Our target was an actinomycete protein annotated as sigma 54 modulation protein, or ribosomal protein S30EA, possibly a single domain of it.

The target sequence: MKVIINTGHNIPLSEDSIAEMELLVESTLEHFAARLTRVEVHLTDGSAGRSTGDDIRCRLEARPEGLNPEFVSDDASTVDAAVSGALQKLTHVLDTTFGRRDDKHRGGN

The site lay on its helices, a surface that mixes leucines with small polar and acidic side chains. Our binder was a nanobody, numbered here sequentially rather than by an antibody convention.

The starting sequence: DVQLQESGGGLVQAGGSLRLSCAASGSTSPPFLMGWWRQAPGKEREFVARILNGENTYLADSVKGRFTISIDSAENTLALQMNRLKPEDTAVYYCFAFVSRMYWGQGTQVTVSS

Folding the sequences together gives this model.
């Protein structure tokens, strides 16, 4: 699984912040890593320099091997909240897409 | 400002067990993500395990069936129970948490002798 971080002009991230975000995505989605070719993170600031409530948008595109891409997004007042919210949505979507019941073991107990 | 403090590392014989702990301080909200990465000398870092929203766990294939990850909500402590340890598990183990950003502990050494 390859992680690609794209930021809008209004959200400058340092190289260290980008590397940190890559680790966040990898650490969150590791259980899908063998089934995904890549995950793209798109961050934009919808305020265009204005301060409003949930102005930060994180859009995630996940590319399952041999399937159509999955897309989710979340809006929040901060980058971390937008990314976390979008990642949570993506885990739910991917669980559905792969039909996975991640209940470790189904021994009938 | 979040600080992570690991403990429980040390020297153990192959087949033995260790329990790592990671105490989080300074956080007023539950972390979105907590877990463990490890790094052996001269190797790339390796994912070990994580908990998402304090509930949803995942462990790397190399440790599945041997390691268990959990959170003790009463002590606000992340734990990694490591059983049936192998020399290949020798590494510095780093606790991480994502709240407003990624936070890392300073690492705890685990050495598994044959």
């Amino acid at each position: 699984m390859k992680v690609i971080i794209n930021t809008g002009h209004n959200i400058p991230l340092s190289e260290d912040s980008i590397a940190e975000m890559e680790l966040l995505v990898e650490s969150t989605l590791e259980h899908f890593a063998a089934r995904l070719t890549r995950v793209e993170v798109h961050l934009t600031d919808g305020s265009a320099g204005r301060s409003t409530g949930d102005d930060i948008r994180c859009r995630l595109e996940a590319r399952p091997e041999g399937l159509n891409p999955e897309f989710v997004s979340d809006d929040a007042s901060t980058v971390d909240a937008a990314v976390s919210g979008a990642l949570q949505k993506l885990t739910h979507v991917l669980d559905t897409t792969f039909g996975r019941r991640d209940d470790k073991h189904r021994g009938g107990n | 400002d979040v600080q992570l403090q690991e403990s429980g590392g040390g020297l153990v014989q192959a087949g033995g067990s260790l329990r790592l702990s990671c105490a989080a301080s300074g956080s007023t909200s539950p972390p979105f993500l907590m877990g463990w990465w490890r790094q052996a000398p001269g190797k790339e870092r390796e994912f070990v395990a994580r908990i998402l929203n304090g509930e949803n766990t995942y462990l790397a294939d190399s440790v599945k069936g041997r390691f268990t990850i959990s959170i003790d909500s009463a002590e606000n402590t992340l734990a990694l129970q490591m059983n049936r340890l192998k020399p290949e598990d020798t590494a510095v183990y780093y606790c991480f948490a994502f709240v407003s950003r990624m936070y890392w502990g300073q690492g705890t050494q685990v050495t598994v002798s044959s």

Every structure and binding effect that follows was computed rather than measured. Each design was built on the best so far, which we'll call the baseline.

## Design 1: Position 96

Against the baseline, the Phe96Gln variant tied on predicted affinity. In the binder's CDR3, a ring resting on target Ser27 became an amide hydrogen-bonded to it, while binder Trp37 lost its own bond to that serine. One bond may simply have replaced another.

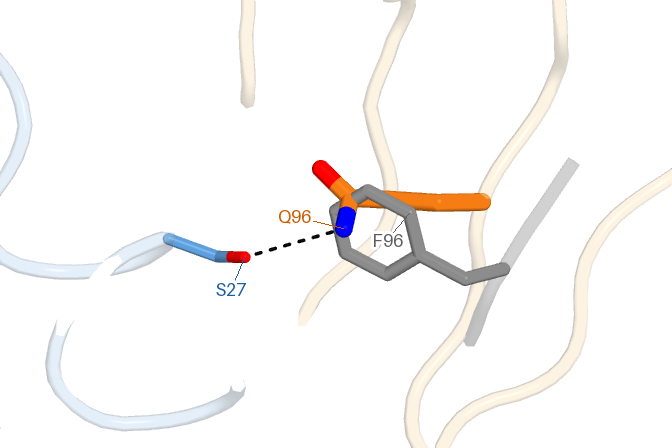
Phe96Gln beside target Ser27, with the old side chain in gray, the new one in orange and the target in blue. The close-ups each come from a single predicted structure, whose polar contacts are dashed; a bond that most other predictions lack is treated as absent in the text.

## Design 2: Three CDR2 positions

Arg50Ser + Leu52Val + Tyr58Phe, placed in the baseline, shifted predicted binding unfavorably. Binder Arg50 had hydrogen-bonded to target His31 and the backbone of Ser27 and Thr28; serine only grazed Ser27. Valine nearly lost leucine's contact with target Thr28, and the ring at 58 moved from target Glu30 and His31 to His31 and Phe32. The shorter side chains probably lacked reach, though no substitution was isolated.

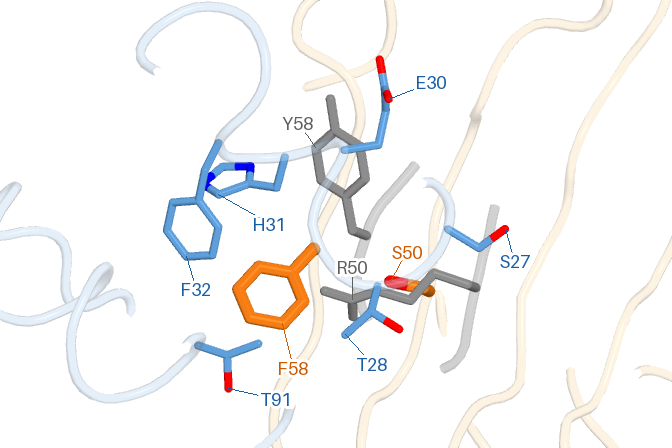
Tyr58Phe and Arg50Ser, with target residues including Ser27, Thr28, Glu30 and His31.

## Design 3: Position 29

Our model estimated that Ser29Leu left binding essentially unchanged. Neither side chain at this CDR1 position touched the target consistently, so the added hydrophobic bulk presumably had nothing to bury against.

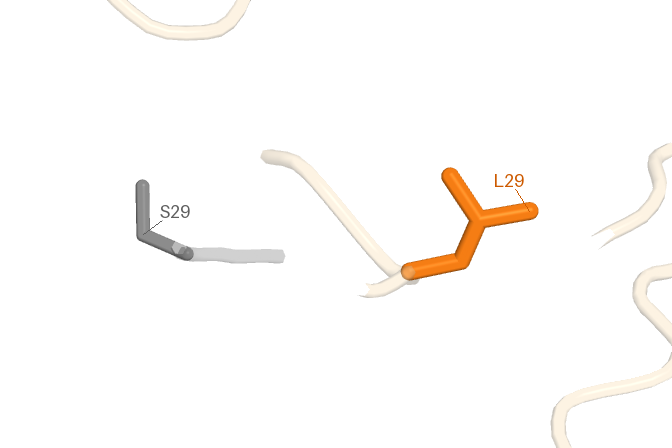
Ser29Leu, with the old binder overlaid on the new pose and no target residue near enough to draw.

## Design 4: Positions 32, 58 and 96

For Phe32Tyr + Tyr58Arg + Phe96Asn, we expected binding far weaker than the baseline's. Binder Phe32, in CDR1, had nestled against target Leu24, Thr28, Ser84 and Leu87; tyrosine kept only Leu24. Arg58 hydrogen-bonded to target His31, but Asn96 lost Ser27, and the bonds from binder Trp37 and Asn53 to target Ser27 and Gln88 disappeared. A hydroxyl may fit poorly among those leucines, though the other substitutions could also be responsible.

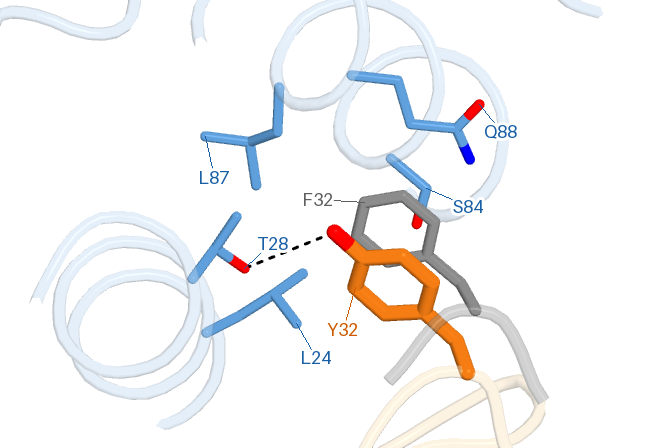
Phe32Tyr among target Leu24, Thr28, Ser84, Leu87 and Gln88.

## Design 5: Position 58

With Tyr58Gln present, the binder's grip was predicted to hold. Glutamine kept tyrosine's contact with target His31 and gave up Glu30, while binder Leu52 moved from target Thr28 to Thr91. The ring appeared dispensable, and the starting design remained our baseline.

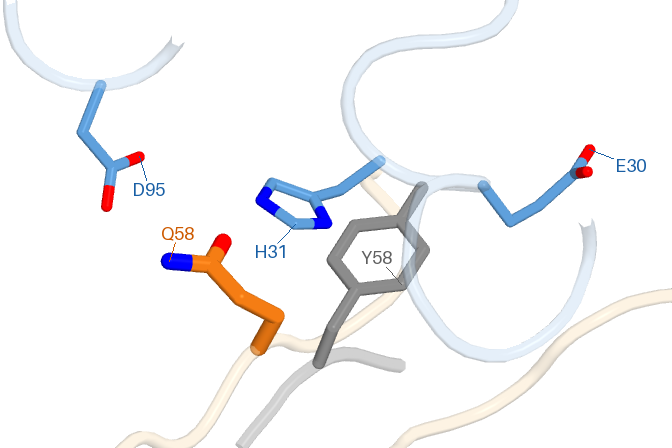
Tyr58Gln with target Glu30, His31 and Asp95.

## Design 6: Positions 55, 56 and 99

Given Glu55Asp + Asn56Ser + Val99Asp, the model expected greatly diminished binding. The two CDR2 positions had no lasting target contact before or after, and CDR3's Val99 had only brushed target Asp80. Yet the binder lost contacts elsewhere, with target Glu20, Leu24 and Gln88. Repulsion between the new Asp99 and target Asp80 is plausible, but the contacts don't settle the cause.

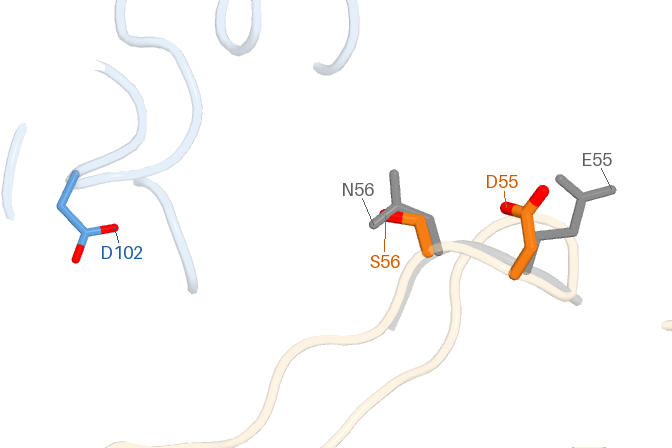
Asn56Ser and Glu55Asp, with target Asp102.

## Design 7: Positions 32 and 53

Against the baseline, Phe32Leu + Asn53Phe lost heavily on predicted affinity. The model could not place this binder reliably, so we had no new contacts to read. Both the ring beside the target's leucines and the CDR2 amide bonded to target Gln88 had been removed, and either might have mattered.

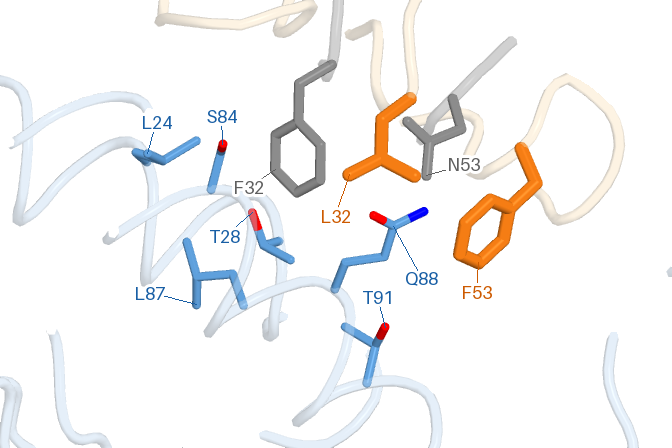
Phe32Leu and Asn53Phe, with target residues including Leu24, Leu87 and Gln88.

## Design 8: Positions 58 and 100

Tyr58Asn + Ser100Gly shifted predicted binding favorably. Asn58 gave up target Glu30 but added a hydrogen bond to His31, and binder Asn56 gained one to target Asp95. In CDR3, glycine only skimmed target Asp80, as serine had. The new bonds may have helped, or glycine may have relaxed the loop. Both substitutions entered the baseline.

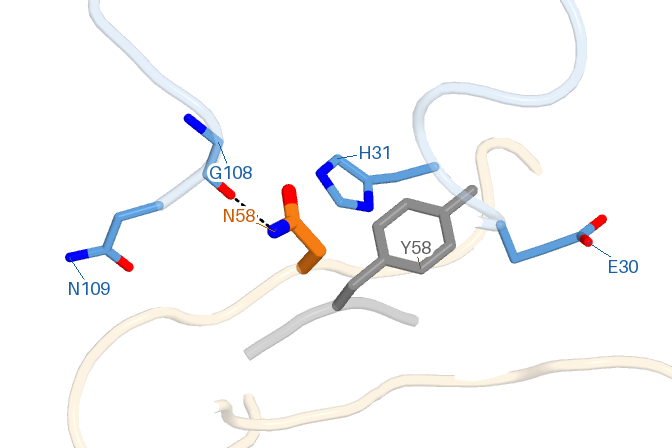
Tyr58Asn, with target residues including Glu30 and His31.

## Design 9: Position 101

Our model estimated that Arg101Gln diminished binding. This CDR3 arginine, salt-bridged to target Glu20 in the starting design, only grazed it in the baseline, and glutamine made no consistent contact. Charges attract at a distance, so even a loosely placed cation may have been useful.

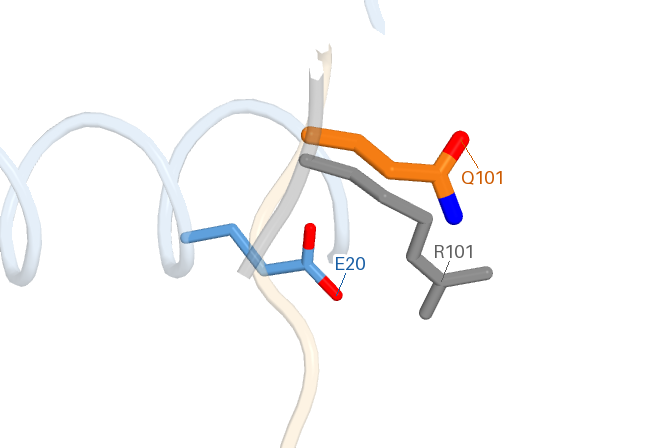
Arg101Gln near target Glu20.

## Design 10: Positions 50 and 98

For Arg50Met + Phe98Val, we expected binding much weaker than the baseline's, and no trustworthy pose emerged. Methionine could not supply arginine's hydrogen bond to the target's Thr28 backbone, and valine offered less surface than the CDR3 ring that had lain against target Leu24 and Asp80. Either loss could explain the result.

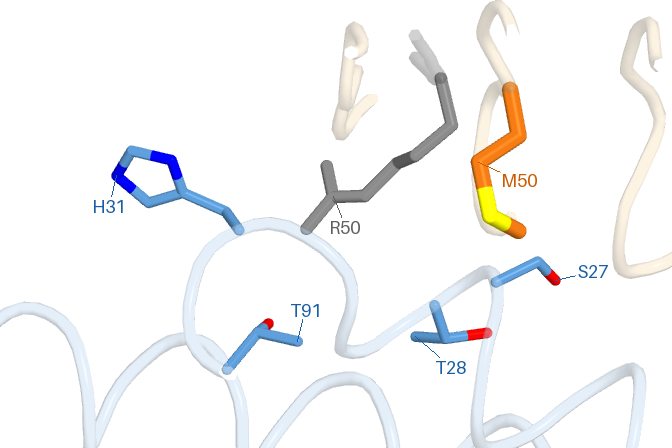
Arg50Met with target Ser27, Thr28, His31 and Thr91.

## Design 11: Positions 33 and 102

With Leu33His + Met102Arg present, the hold was predicted to loosen sharply, and the binder's placement became uncertain. CDR1's Leu33 had sat against target Ser27 and Thr28, and CDR3's Met102 against Glu20 and Leu23. Polar replacements may have been costly to bury, even with an acid nearby for the arginine.

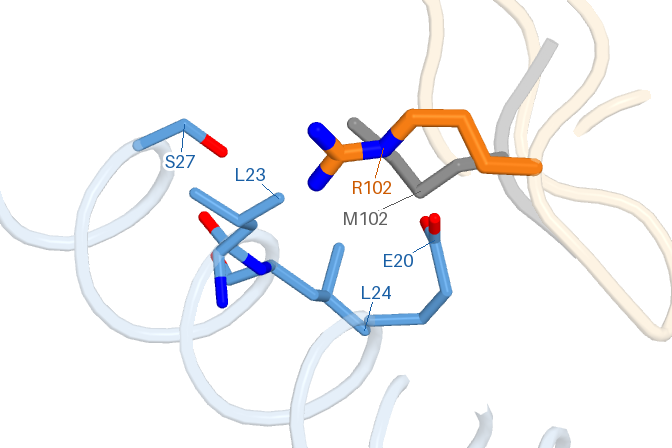
Met102Arg with target Glu20, Leu23, Leu24 and Ser27.

## Design 12: Position 32

Given Phe32Ile, the model expected improved binding. The ring had touched target Leu24, Ser84 and Leu87; isoleucine met Asp80 and Ser84. Binder Leu33 picked up target Leu24, and Arg50 gained packing against Thr28 and a hydrogen bond to Thr91, although the bonds from binder Trp37 and Asn56 were lost. The compact, branched side chain perhaps let its neighbors settle better. This became the baseline.

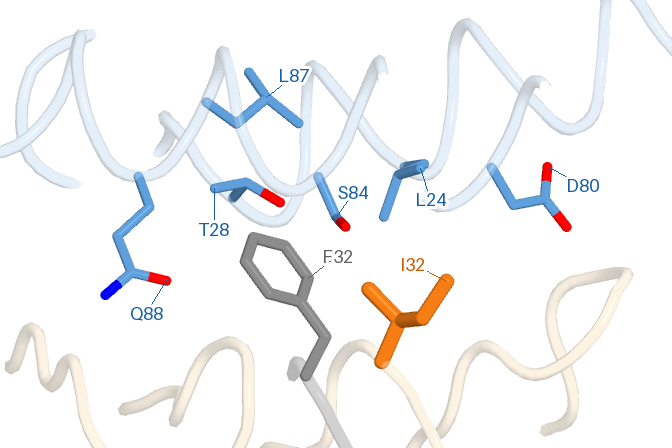
Phe32Ile, with target residues including Leu24, Asp80, Ser84 and Leu87.

## Design 13: Positions 56, 58 and 101

Against the baseline, Asn56Ser + Asn58Gly + Arg101Lys won on predicted affinity. Ser56 kept target Gln88 but released Thr91, Gly58 scarcely reached His31, and Lys101 stayed against Glu20 without arginine's salt bridge. Binder Trp37 gained target Glu30, but these mostly thinner contacts don't explain the improvement. All three substitutions were carried forward.

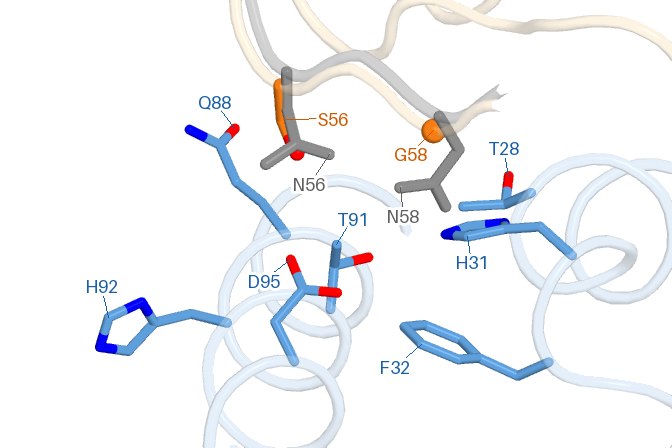
Asn56Ser and Asn58Gly, with target residues including His31, Gln88 and Thr91.

## Design 14: Positions 53 and 58

Asn53Tyr + Gly58Leu shifted predicted binding steeply downward and left no dependable pose. Binder Asn53 had hydrogen-bonded to target Ser84 and Gln88, an arrangement a bulky ring would struggle to copy. That echoed design 7, although leucine replacing the glycine near target His31 could also have contributed.

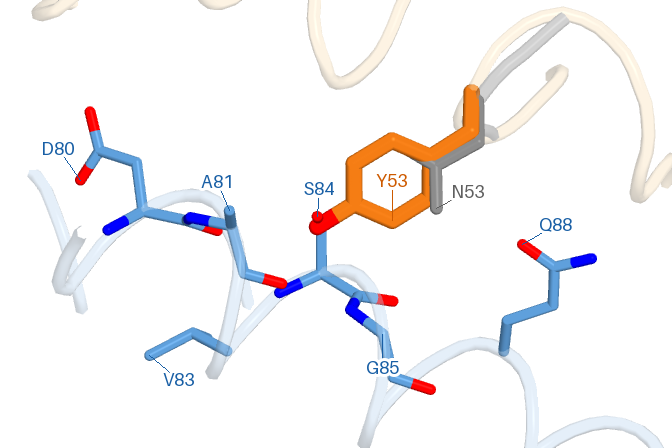
Asn53Tyr overlaid on the earlier design's pose, with target residues including Ser84, Gly85 and Gln88.

## Design 15: Position 96

Our model estimated that Phe96Arg made little difference to binding. Like glutamine earlier, arginine traded packing against target Ser27 for a hydrogen bond. Binder Trp37 gained contacts while Leu33 lost target Thr28, and the changes may have balanced out. We kept the phenylalanine.

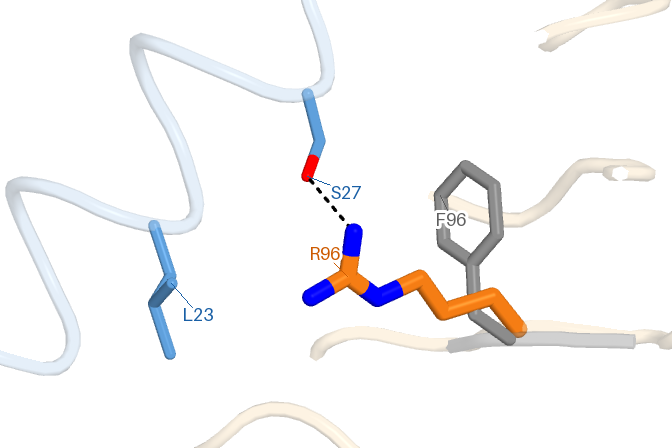
Phe96Arg with target Leu23 and Ser27.

## Design 16: Positions 50 and 101

For Arg50Tyr + Lys101Val, we expected binding far below the baseline's. Tyrosine preserved the bond to the target's Thr28 backbone and leaned on His31, but lost the bond to Thr91. Valine hardly reached target Glu20. Both substitutions removed a positive charge facing an acidic protein, which may have been the larger cost.

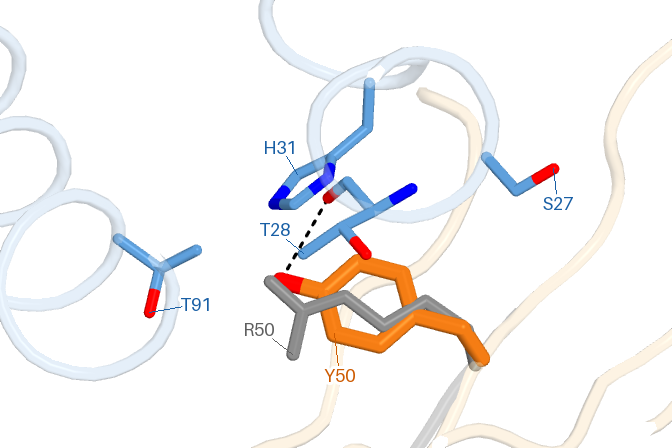
Arg50Tyr with target Ser27, Thr28, His31 and Thr91.

## What the target wants

Design 13 was the best overall, with a confidently modelled interface and predicted binding far better than at the start. Relative to the starting sequence, it carried Phe32Ile + Asn56Ser + Tyr58Gly + Ser100Gly + Arg101Lys.

The final sequence: DVQLQESGGGLVQAGGSLRLSCAASGSTSPPILMGWWRQAPGKEREFVARILNGESTGLADSVKGRFTISIDSAENTLALQMNRLKPEDTAVYYCFAFVGKMYWGQGTQVTVSS

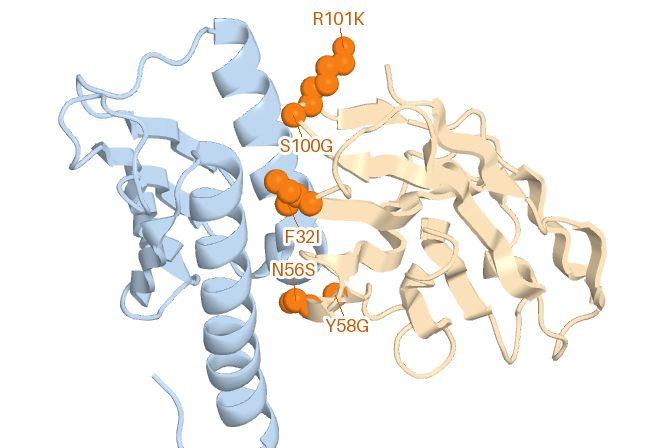
The final complex, with the target in pale blue, the binder in pale orange and side chains that differ from the start as orange spheres.

The predictions favored a hydrophobic layer over the target's helices, with binder Leu33, Leu52, Phe98 and Met102 covering target Leu23, Leu24, Thr28 and Leu87, and framework Trp37 and Phe47 beside Glu30. At binder position 32, isoleucine outperformed phenylalanine, the only gain traced to a single substitution.

They also favored keeping binder Arg50, which reached target Thr28 and Thr91, and the small amide of Asn53, bonded to Ser84 and Gln88. Every design replacing either fared worse, though always with other substitutions present. Binder position 101 did best with a long, positive side chain near target Glu20. Position 58 needed no ring, and 96 accepted phenylalanine, glutamine or arginine against target Ser27.

The clearest thing to avoid was losing the charge at binder position 101. More tentatively, since the evidence came from combined substitutions, the predictions argued against rings at 53, an acid at 99, polar residues at 33 and 102, and shrinking the side chains at 52 and 98.